The target was a Bet v I/major latex protein domain-containing protein from jujube (Ziziphus jujuba).

Target sequence: MEVYKYEDYVHIPNICPHKFFKAYCKNHGGITKRVGSRHVENLKGSGGVGTVRKIRWQNGGRLCHETHTITTIDEVKLTYCYTVSESHVLTGRVERASYETTFSPHAGGVRIKKVARYHHDGVETIEVLAKAHIQEIFEHYHSVGHHLRQNPDDY

Starting nanobody, numbered sequentially along the chain: QVQLQESGGGLEQPGGSLRLSCATSGVTGFILAIGWYRQAPGKQRELVATFFATKSIKYADFVEGRFTISRDNAKNTVYLQMNGLRPEDTAVYYCHAAVLDSRTFSFEEYWGQGTQVTVSS

Computed backbone of the complex, before any changes:
């Protein structure tokens, strides 16, 4: 069993970090329509640490889903951590993944730092798969930012 | 069914050039990443270069600016231009694609059969 750590950043303009953090914690950004609506269902818990969430969305006409377990919510550091037990990234290649997401001010918007750890059994392409997956997540964050700018009274 | 077919390998002298081609067909989804790996005798297969759907590019450190990856969408082909070849570049070069398949929940990976590059010592 090997662990691959991948870290990257994205900048989302004209959204305050606290607002993006609240949207992420509440619905995991499940209100955007850019790639398809993300629907969030709490399978266990009510949104705090230990909550298990099923997240569903459409991509290219297919229903995608991930199952997340919240491990950290830090409202002072604006940090949200979770583990993933089901995901299109995990199928047959990665045994589990964990994510640390931190929101901070940058140039009038929010800088989102994503630290991912993939537990895999010697996947030779893990660097490419990790980067591709995180870039997909960042595209989703841009869609959430667009929604929040268009709906300033949300969150 | 996704197929990747490599061509353009061969024998070169140190400092020489080769251009590898990877023709893609049968893609029923969205290519998230496509690029090249290589495997020298007795070594593990390693990343050379990858072109991502976001148009960002990742090169392995050992490339040191000598190789360039590019894409011709009209021909559904990805190229690796290899300049300044060295004996240590001798390997089988494999095309690799990571595809978000429109029919499954996961990334699907596809490999070509490989093309041999030999740089004389």
């Amino acid at each position: 069993m090997e662990v691959y750590k991948y870290e990257d950043y994205v900048h989302i303009p004209n959204i305050c970090p606290h607002k993006f953090f609240k949207a992420y914690c509440k619905n995991h950004g499940g209100i955007t329509k850019r790639v398809g609506s993300r629907h969030v269902e709490n399978l266990k818990g009510s949104g705090g640490v230990g909550t298990v969430r099923k997240i569903r969305w459409q991509n290219g006409g297919r229903l995608c889903h991930e199952t997340h377990t919240i491990t950290t919510i830090d409202e002072v550091k604006l940090t949200y951590c979770y583990t993933v037990s089901e995901s299109h990234v995990l199928t047959g290649r990665v045994e589990r993944a964990s994510y640390e997401t931190t929101f901070s001010p940058h140039a009038g918007g929010v800088r989102i730092k994503k630290v991912a750890r993939y537990h895999h059994d010697g996947v030779e392409t893990i660097e490419v798969l990790a980067k591709a997956h995180i870039q997909e997540i960042f595209e989703h964050y841009h869609s959430v930012g667009h929604h929040l700018r268009q709906n300033p009274d949300d969150y | 069914q996704v197929q990747l077919q490599e061509s353009g390998g061969g024998l070169e002298q140190p400092g020489g050039s080769l251009r590898l081609s990877c023709a893609t067909s049968g893609v029923t989804g969205f290519i998230l990443a496509i690029g090249w790996y290589r495997q020298a005798p007795g070594k593990q297969r390693e990343l050379v270069a990858t072109f991502f759907a976001t148009k960002s590019i990742k090169y392995a450190d050992f490339v040191e600016g000598r190789f360039t990856i590019s894409r011709d969408n009209a021909k559904n082909t990805v190229y690796l231009q290899m300049n300044g070849l060295r004996p240590e570049d001798t390997a089988v070069y494999y095309c690799h694609a990571a595809v978000l398949d429109s029919r499954t929940f996961s990334f699907e990976e596809y490999w070509g059969q490989g093309t041999q590059v030999t740089v004389s010592s």

Every structure and outcome described here was predicted computationally, and none was measured.

## Round 1: position 52

Aspartate in place of Phe52, in CDR2, was predicted to bind far worse. The ring had rested against Val128, Lys131, Ala132 and Gln135 on a target helix, and the variant could not be placed reliably. A short, charged side chain probably could not cover that surface. The starting design remained the incumbent.

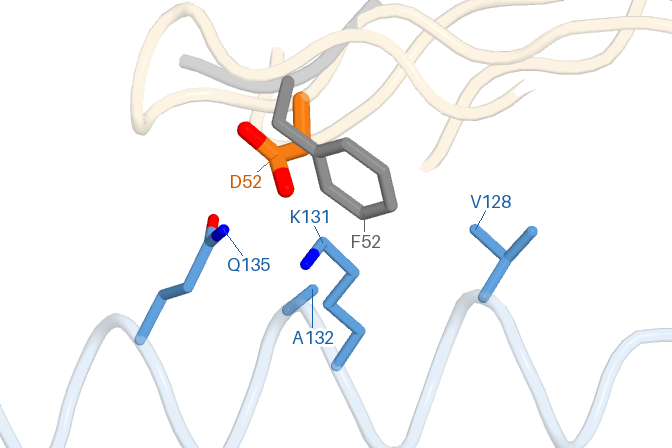
Aspartate in place of Phe52, overlaid on the earlier pose near target Val128, Lys131, Ala132 and Gln135, with the old side chain gray, the new one orange and target residues blue. Throughout, dashed lines are the polar contacts of just the one model drawn; the text goes by what most predictions agree on, which may be fewer bonds.

## Round 2: positions 32 and 107

Threonine in place of Leu32 (CDR1), with tyrosine in place of Phe107 (CDR3), was expected to reduce affinity greatly, and both were discarded. Position 32 only grazed target Ala132 either way. Phe107 had nestled among the target's Val89, Leu129, Ala132 and His133, whereas the tyrosine kept none of this and hydrogen-bonded to Glu136. The lost packing may explain the result, but neither substitution could be blamed alone.

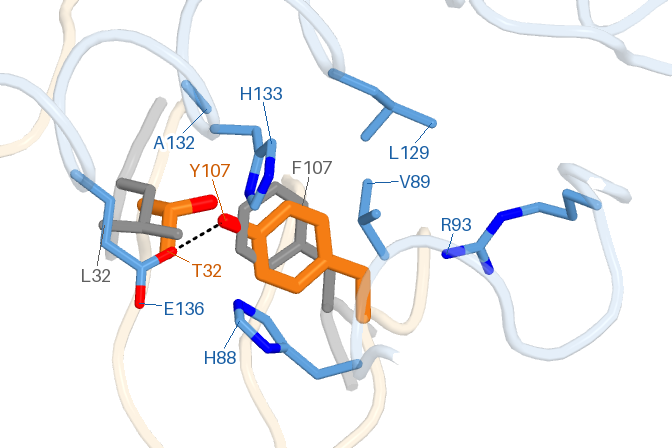
Tyrosine in place of Phe107 and threonine in place of Leu32, with target Val89, Leu129, Ala132, His133 and Glu136.

## Round 3: position 32

Arginine in place of Leu32 was predicted to be beneficial. Where leucine had hardly reached the target, arginine lay against its Glu136 and formed a salt bridge with Glu139. A long, positive side chain seemed to suit this acidic stretch of helix, and the variant became the incumbent.

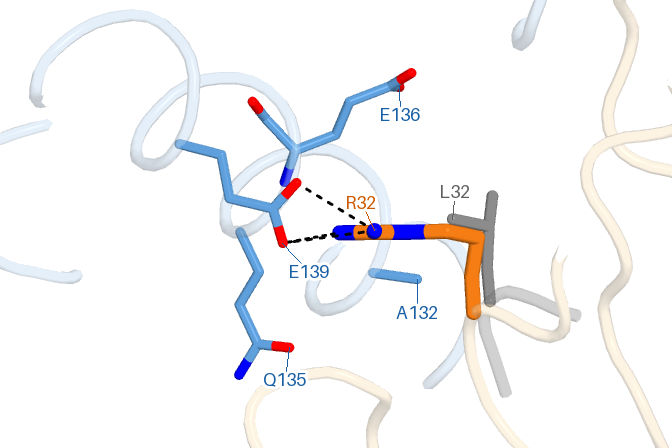
Arginine in place of Leu32, with target Ala132, Glu136 and Glu139.

## Round 4: positions 30 and 54

Arginine in place of Phe30 (CDR1) and aspartate in place of Thr54 (CDR2) were together expected to enhance affinity, and both were kept. Phe30 had made no lasting contact, but Arg30 paired with target Glu136 and Glu139. Asp54 preserved threonine's hydrogen bond to target Gln135, and binder Ser56 gained one to target Lys131. The new salt bridges were a plausible cause, though neither substitution was tested alone.

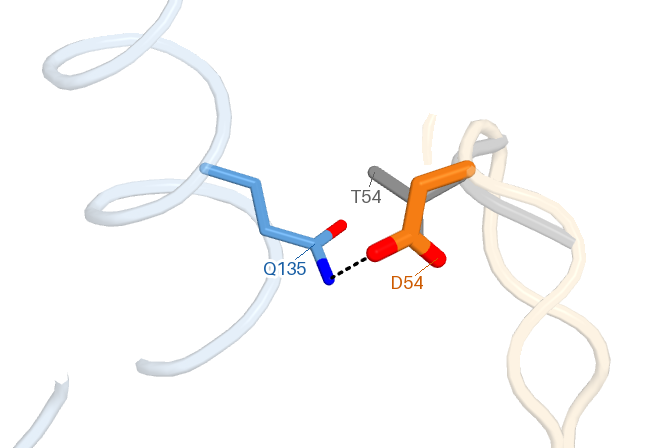
Aspartate in place of Thr54 beside target Gln135, with the old binder overlaid on the new pose.

## Round 5: position 32

Tyrosine in place of Arg32 was predicted to be neutral. It gave up salt bridges to target Glu136 and Glu139, but lay along the helix from Ala132 to Glu139 and hydrogen-bonded to the latter. Broader packing apparently compensated for the lost charge. The incumbent retained arginine.

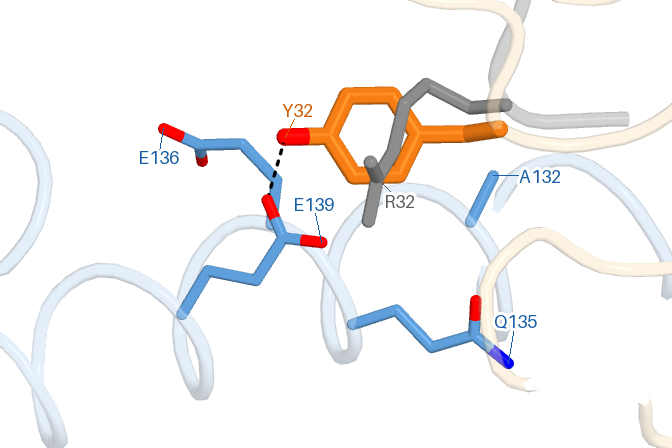
Tyrosine in place of Arg32, with target Ala132, Gln135, Glu136 and Glu139.

## Round 6: position 58

With arginine in place of Lys58, in CDR2, predicted affinity was essentially unchanged. Both residues formed a salt bridge with target Glu127, and arginine's extra packing there brought no evident benefit. Lysine stayed.

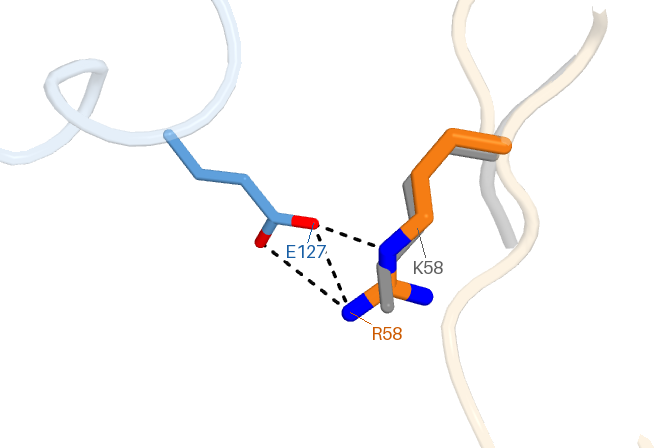
Arginine in place of Lys58, with target Glu127.

## Round 7: positions 33 and 100

Arginine in place of Ala33 (CDR1), with phenylalanine in place of Leu100 (CDR3), was predicted to be highly deleterious. Ala33 had brushed target Val128, and Leu100 had leaned on target Glu136. The variant had no dependable placement, so any explanation is tentative, but either larger side chain might have crowded the helix. Neither was kept.

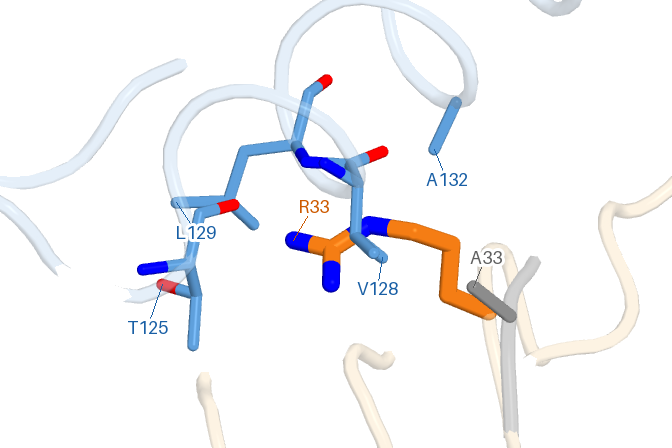
Arginine in place of Ala33, overlaid on the earlier pose near target Thr125, Val128, Leu129 and Ala132.

## Round 8: position 109

Leucine in place of Glu109, in CDR3, was predicted to be harmless but was not adopted. Glutamate had formed a salt bridge with target Arg93 and a hydrogen bond with Thr125. Leucine simply rested against Arg93, while binder His96 picked up a hydrogen bond to target Thr125. The negative charge therefore looked dispensable in this setting.

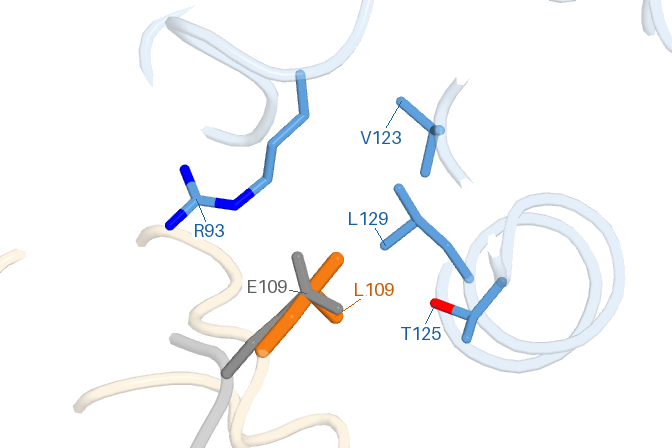
Leucine in place of Glu109, with target Arg93, Thr125 and Leu129.

## Round 9: positions 52 and 104

A variant with glutamate in place of Phe52 and glutamine in place of Thr104 (CDR3) was predicted to bind worse and was dropped. Glu52 formed a salt bridge with target Lys131, but it lost contact with target Val128, as did the binder's Leu47 and Thr50. Gln104, replacing a barely engaged residue, hydrogen-bonded to target Trp57 and the backbone of Gln58. These polar gains probably could not offset the uncovering of Val128.

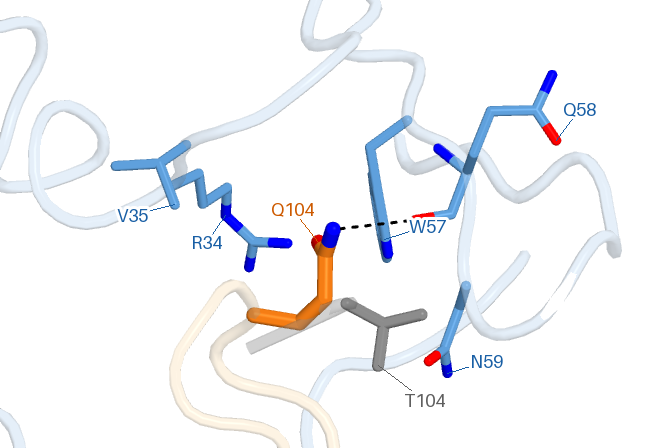
Glutamine in place of Thr104 near target Trp57, Gln58 and Asn59, with the old binder overlaid on the new pose.

## Round 10: positions 52 and 107

Glutamine in place of both Phe52 and Phe107 was predicted to be very harmful. The former ring had covered target Val128 and Lys131, the latter Ala132 and His133, and without them no trustworthy pose emerged. Polar amides were presumably poor replacements for hydrophobic rings, though their separate costs were unknown. The incumbent stood.

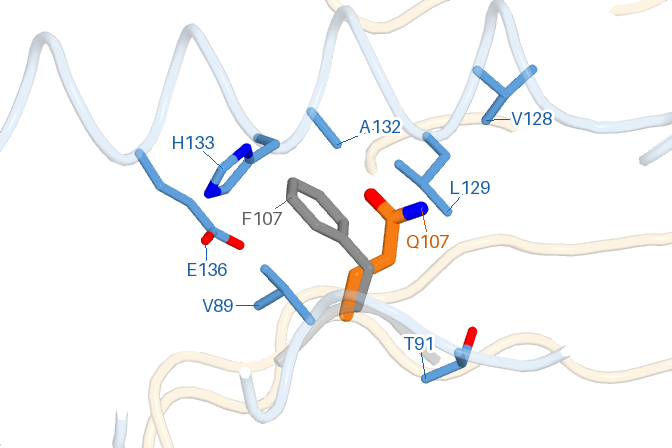
Glutamine in place of Phe107, with target Val89, Leu129, Ala132 and His133.

## Round 11: positions 54 and 101

Glutamate in place of Asp54, with histidine in place of Asp101 (CDR3), was expected to leave affinity about the same. Glu54 still touched target Gln135 but lost the hydrogen bond, which suggested that bond was not essential. Position 101 remained at the fringe, near target Asn59. Neither was carried forward.

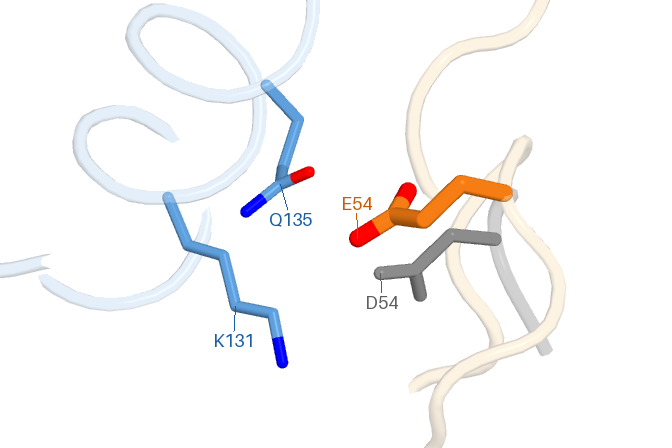
Glutamate in place of Asp54, with target Lys131 and Gln135.

## Round 12: positions 106 and 109

Arginine in place of Ser106 and aspartate in place of Glu109, both in CDR3, were jointly predicted to be helpful, giving a new incumbent. Serine had only skimmed the target, whereas Arg106 lay against its His88 and Thr91, despite approaching the like-charged Arg62. The shorter Asp109 kept the bonds to target Arg93 and Thr125, and binder Thr104 gained a backbone hydrogen bond to target His88. The loop may have seated better as a whole.

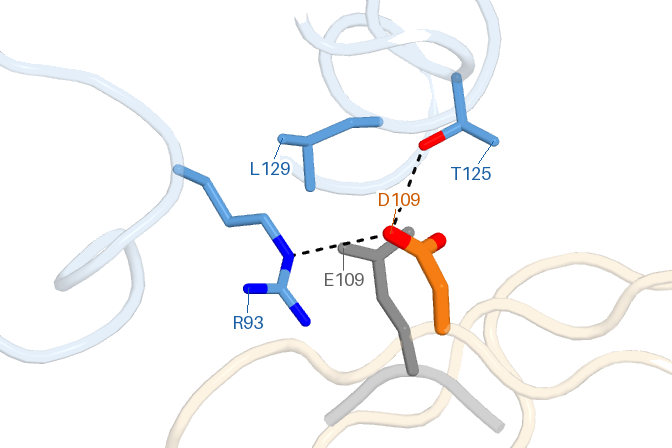
Aspartate in place of Glu109, with target Arg93, Thr125 and Leu129.

## Round 13: positions 105 and 109

Isoleucine in place of Phe105 (CDR3), with asparagine in place of Asp109, was expected to reduce affinity. Isoleucine lost the ring's contacts with target Trp57 and Val89 while reaching Arg62. Asparagine still hydrogen-bonded to target Thr125 but gave up the Arg93 salt bridge. Since leucine had done without that bridge in round 8, the cause was unclear. Both substitutions were set aside.

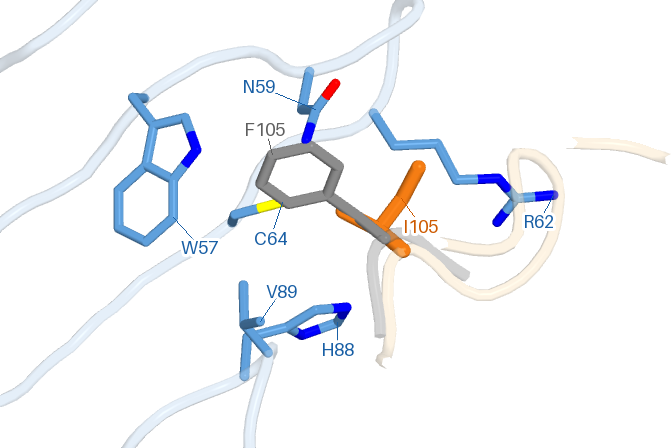
Isoleucine in place of Phe105, with target Trp57, Asn59, Arg62, Cys64, His88 and Val89.

## Round 14: positions 98 and 105

Leucine in place of Ala98 (CDR3), with glycine in place of Phe105, was predicted to bind better and became the incumbent. Leu98 settled against target Val128 and Leu129, where alanine had fallen short. Gly105 surrendered the ring's packing, yet binder Leu100 and Phe107 gained contacts with target Val89 and Leu90, respectively, and binder Arg106 no longer sat near target Arg62. Better hydrophobic filling, a more flexible loop or both may have contributed.

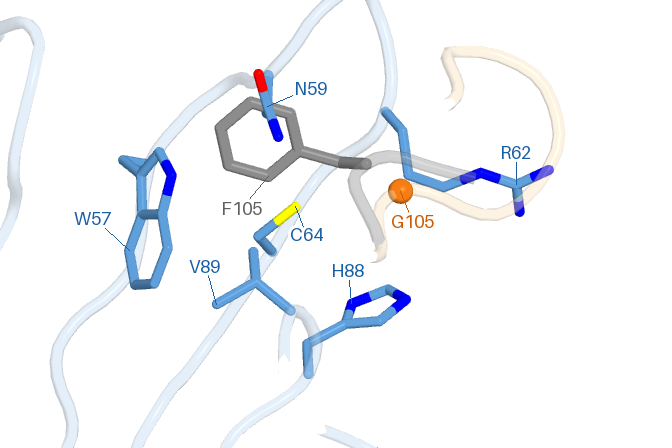
Glycine in place of Phe105, with target Trp57, Asn59, Arg62, Cys64, His88 and Val89.

## Round 15: position 107

Tyrosine in place of Phe107, now on its own, was predicted to be neutral. The ring stayed among target Val89, Leu90, Leu129 and His133 and added a hydrogen bond to His133. The loss in round 2 thus probably reflected the accompanying threonine or the different surrounding loop. Phenylalanine was retained.

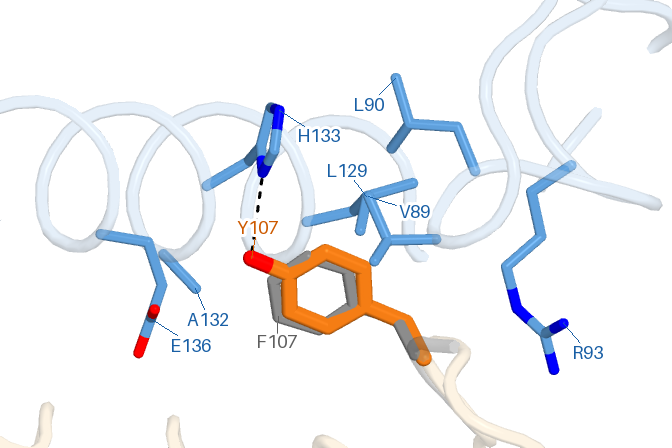
Tyrosine in place of Phe107, with target Val89, Leu90, Leu129 and His133.

## Round 16: position 28

Phenylalanine in place of Thr28, in CDR1, made no appreciable difference to predicted affinity. Neither residue engaged the target consistently, so the ring had nothing to cover. The incumbent was unchanged.

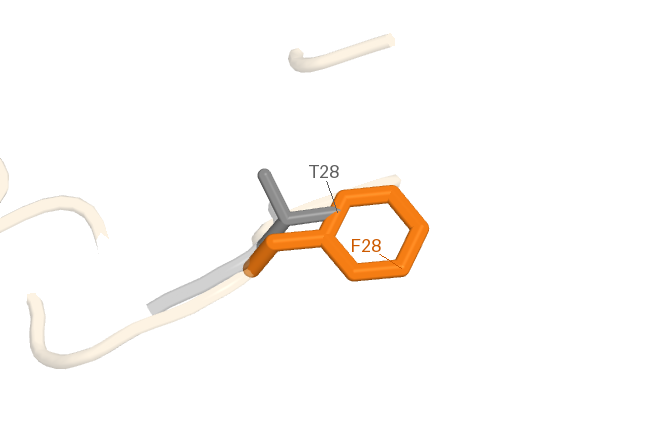
Phenylalanine in place of Thr28, with no target residue close enough to draw.

## Round 17: positions 106 and 107

Proline in place of Arg106, with lysine in place of Phe107, was predicted to be deleterious and was rejected. Proline lost arginine's contacts with target Val89 and Thr91. Lysine kept neither the ring's packing nor its backbone hydrogen bond to target Val89. A charge probably suited that largely hydrophobic site poorly, and proline may also have distorted the loop.

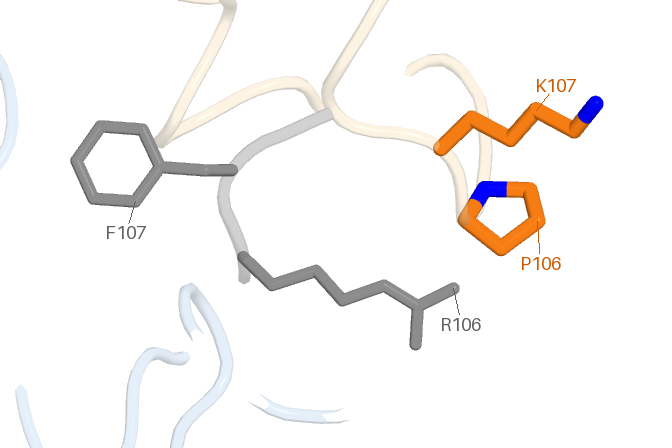
Lysine in place of Phe107 and proline in place of Arg106, with the old binder overlaid on the new pose and no target residue close enough to draw.

## The resulting design

The best design, from round 14, was predicted to bind far better than the starting nanobody, with a confidently modelled interface. It carried Arg30, Arg32, Asp54, Leu98, Gly105, Arg106 and Asp109.

Final sequence: QVQLQESGGGLEQPGGSLRLSCATSGVTGRIRAIGWYRQAPGKQRELVATFFADKSIKYADFVEGRFTISRDNAKNTVYLQMNGLRPEDTAVYYCHALVLDSRTGRFEDYWGQGTQVTVSS

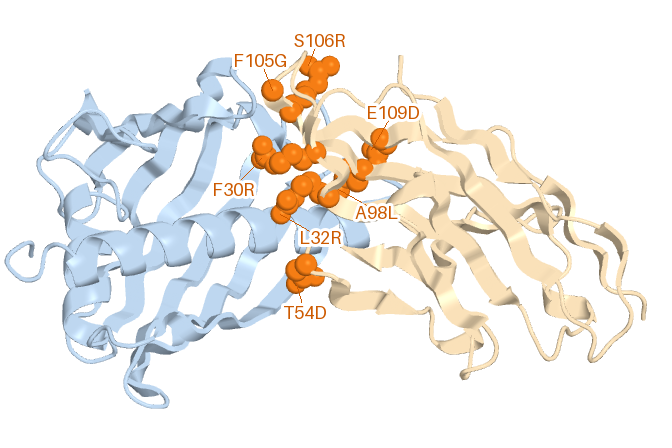
The final complex, with the target pale blue, the binder pale orange and the side chains that differ from the start as orange spheres.

The predictions favored hydrophobic cover for the target helix around Val128, Leu129 and Ala132. On the binder, that meant phenylalanine at 52, leucine at 98, and an aromatic ring at 107 that also reached target Val89 and Leu90. Around this core, they favored arginines at binder positions 30 and 32 facing target Glu136 and Glu139, with tyrosine an equal alternative at 32. Either lysine or arginine at 58 served target Glu127. Arg106 with Asp109, and Gly105 with Leu98, were favored as pairs, although an acid at 109 did not appear essential.

The changes to avoid were charged or amide side chains at 52 or 107 and the joint enlargement of 33 and 100, all of which appeared only in variants predicted to bind worse. New polar contacts did not rescue the variants that had lost hydrophobic packing on the central helix.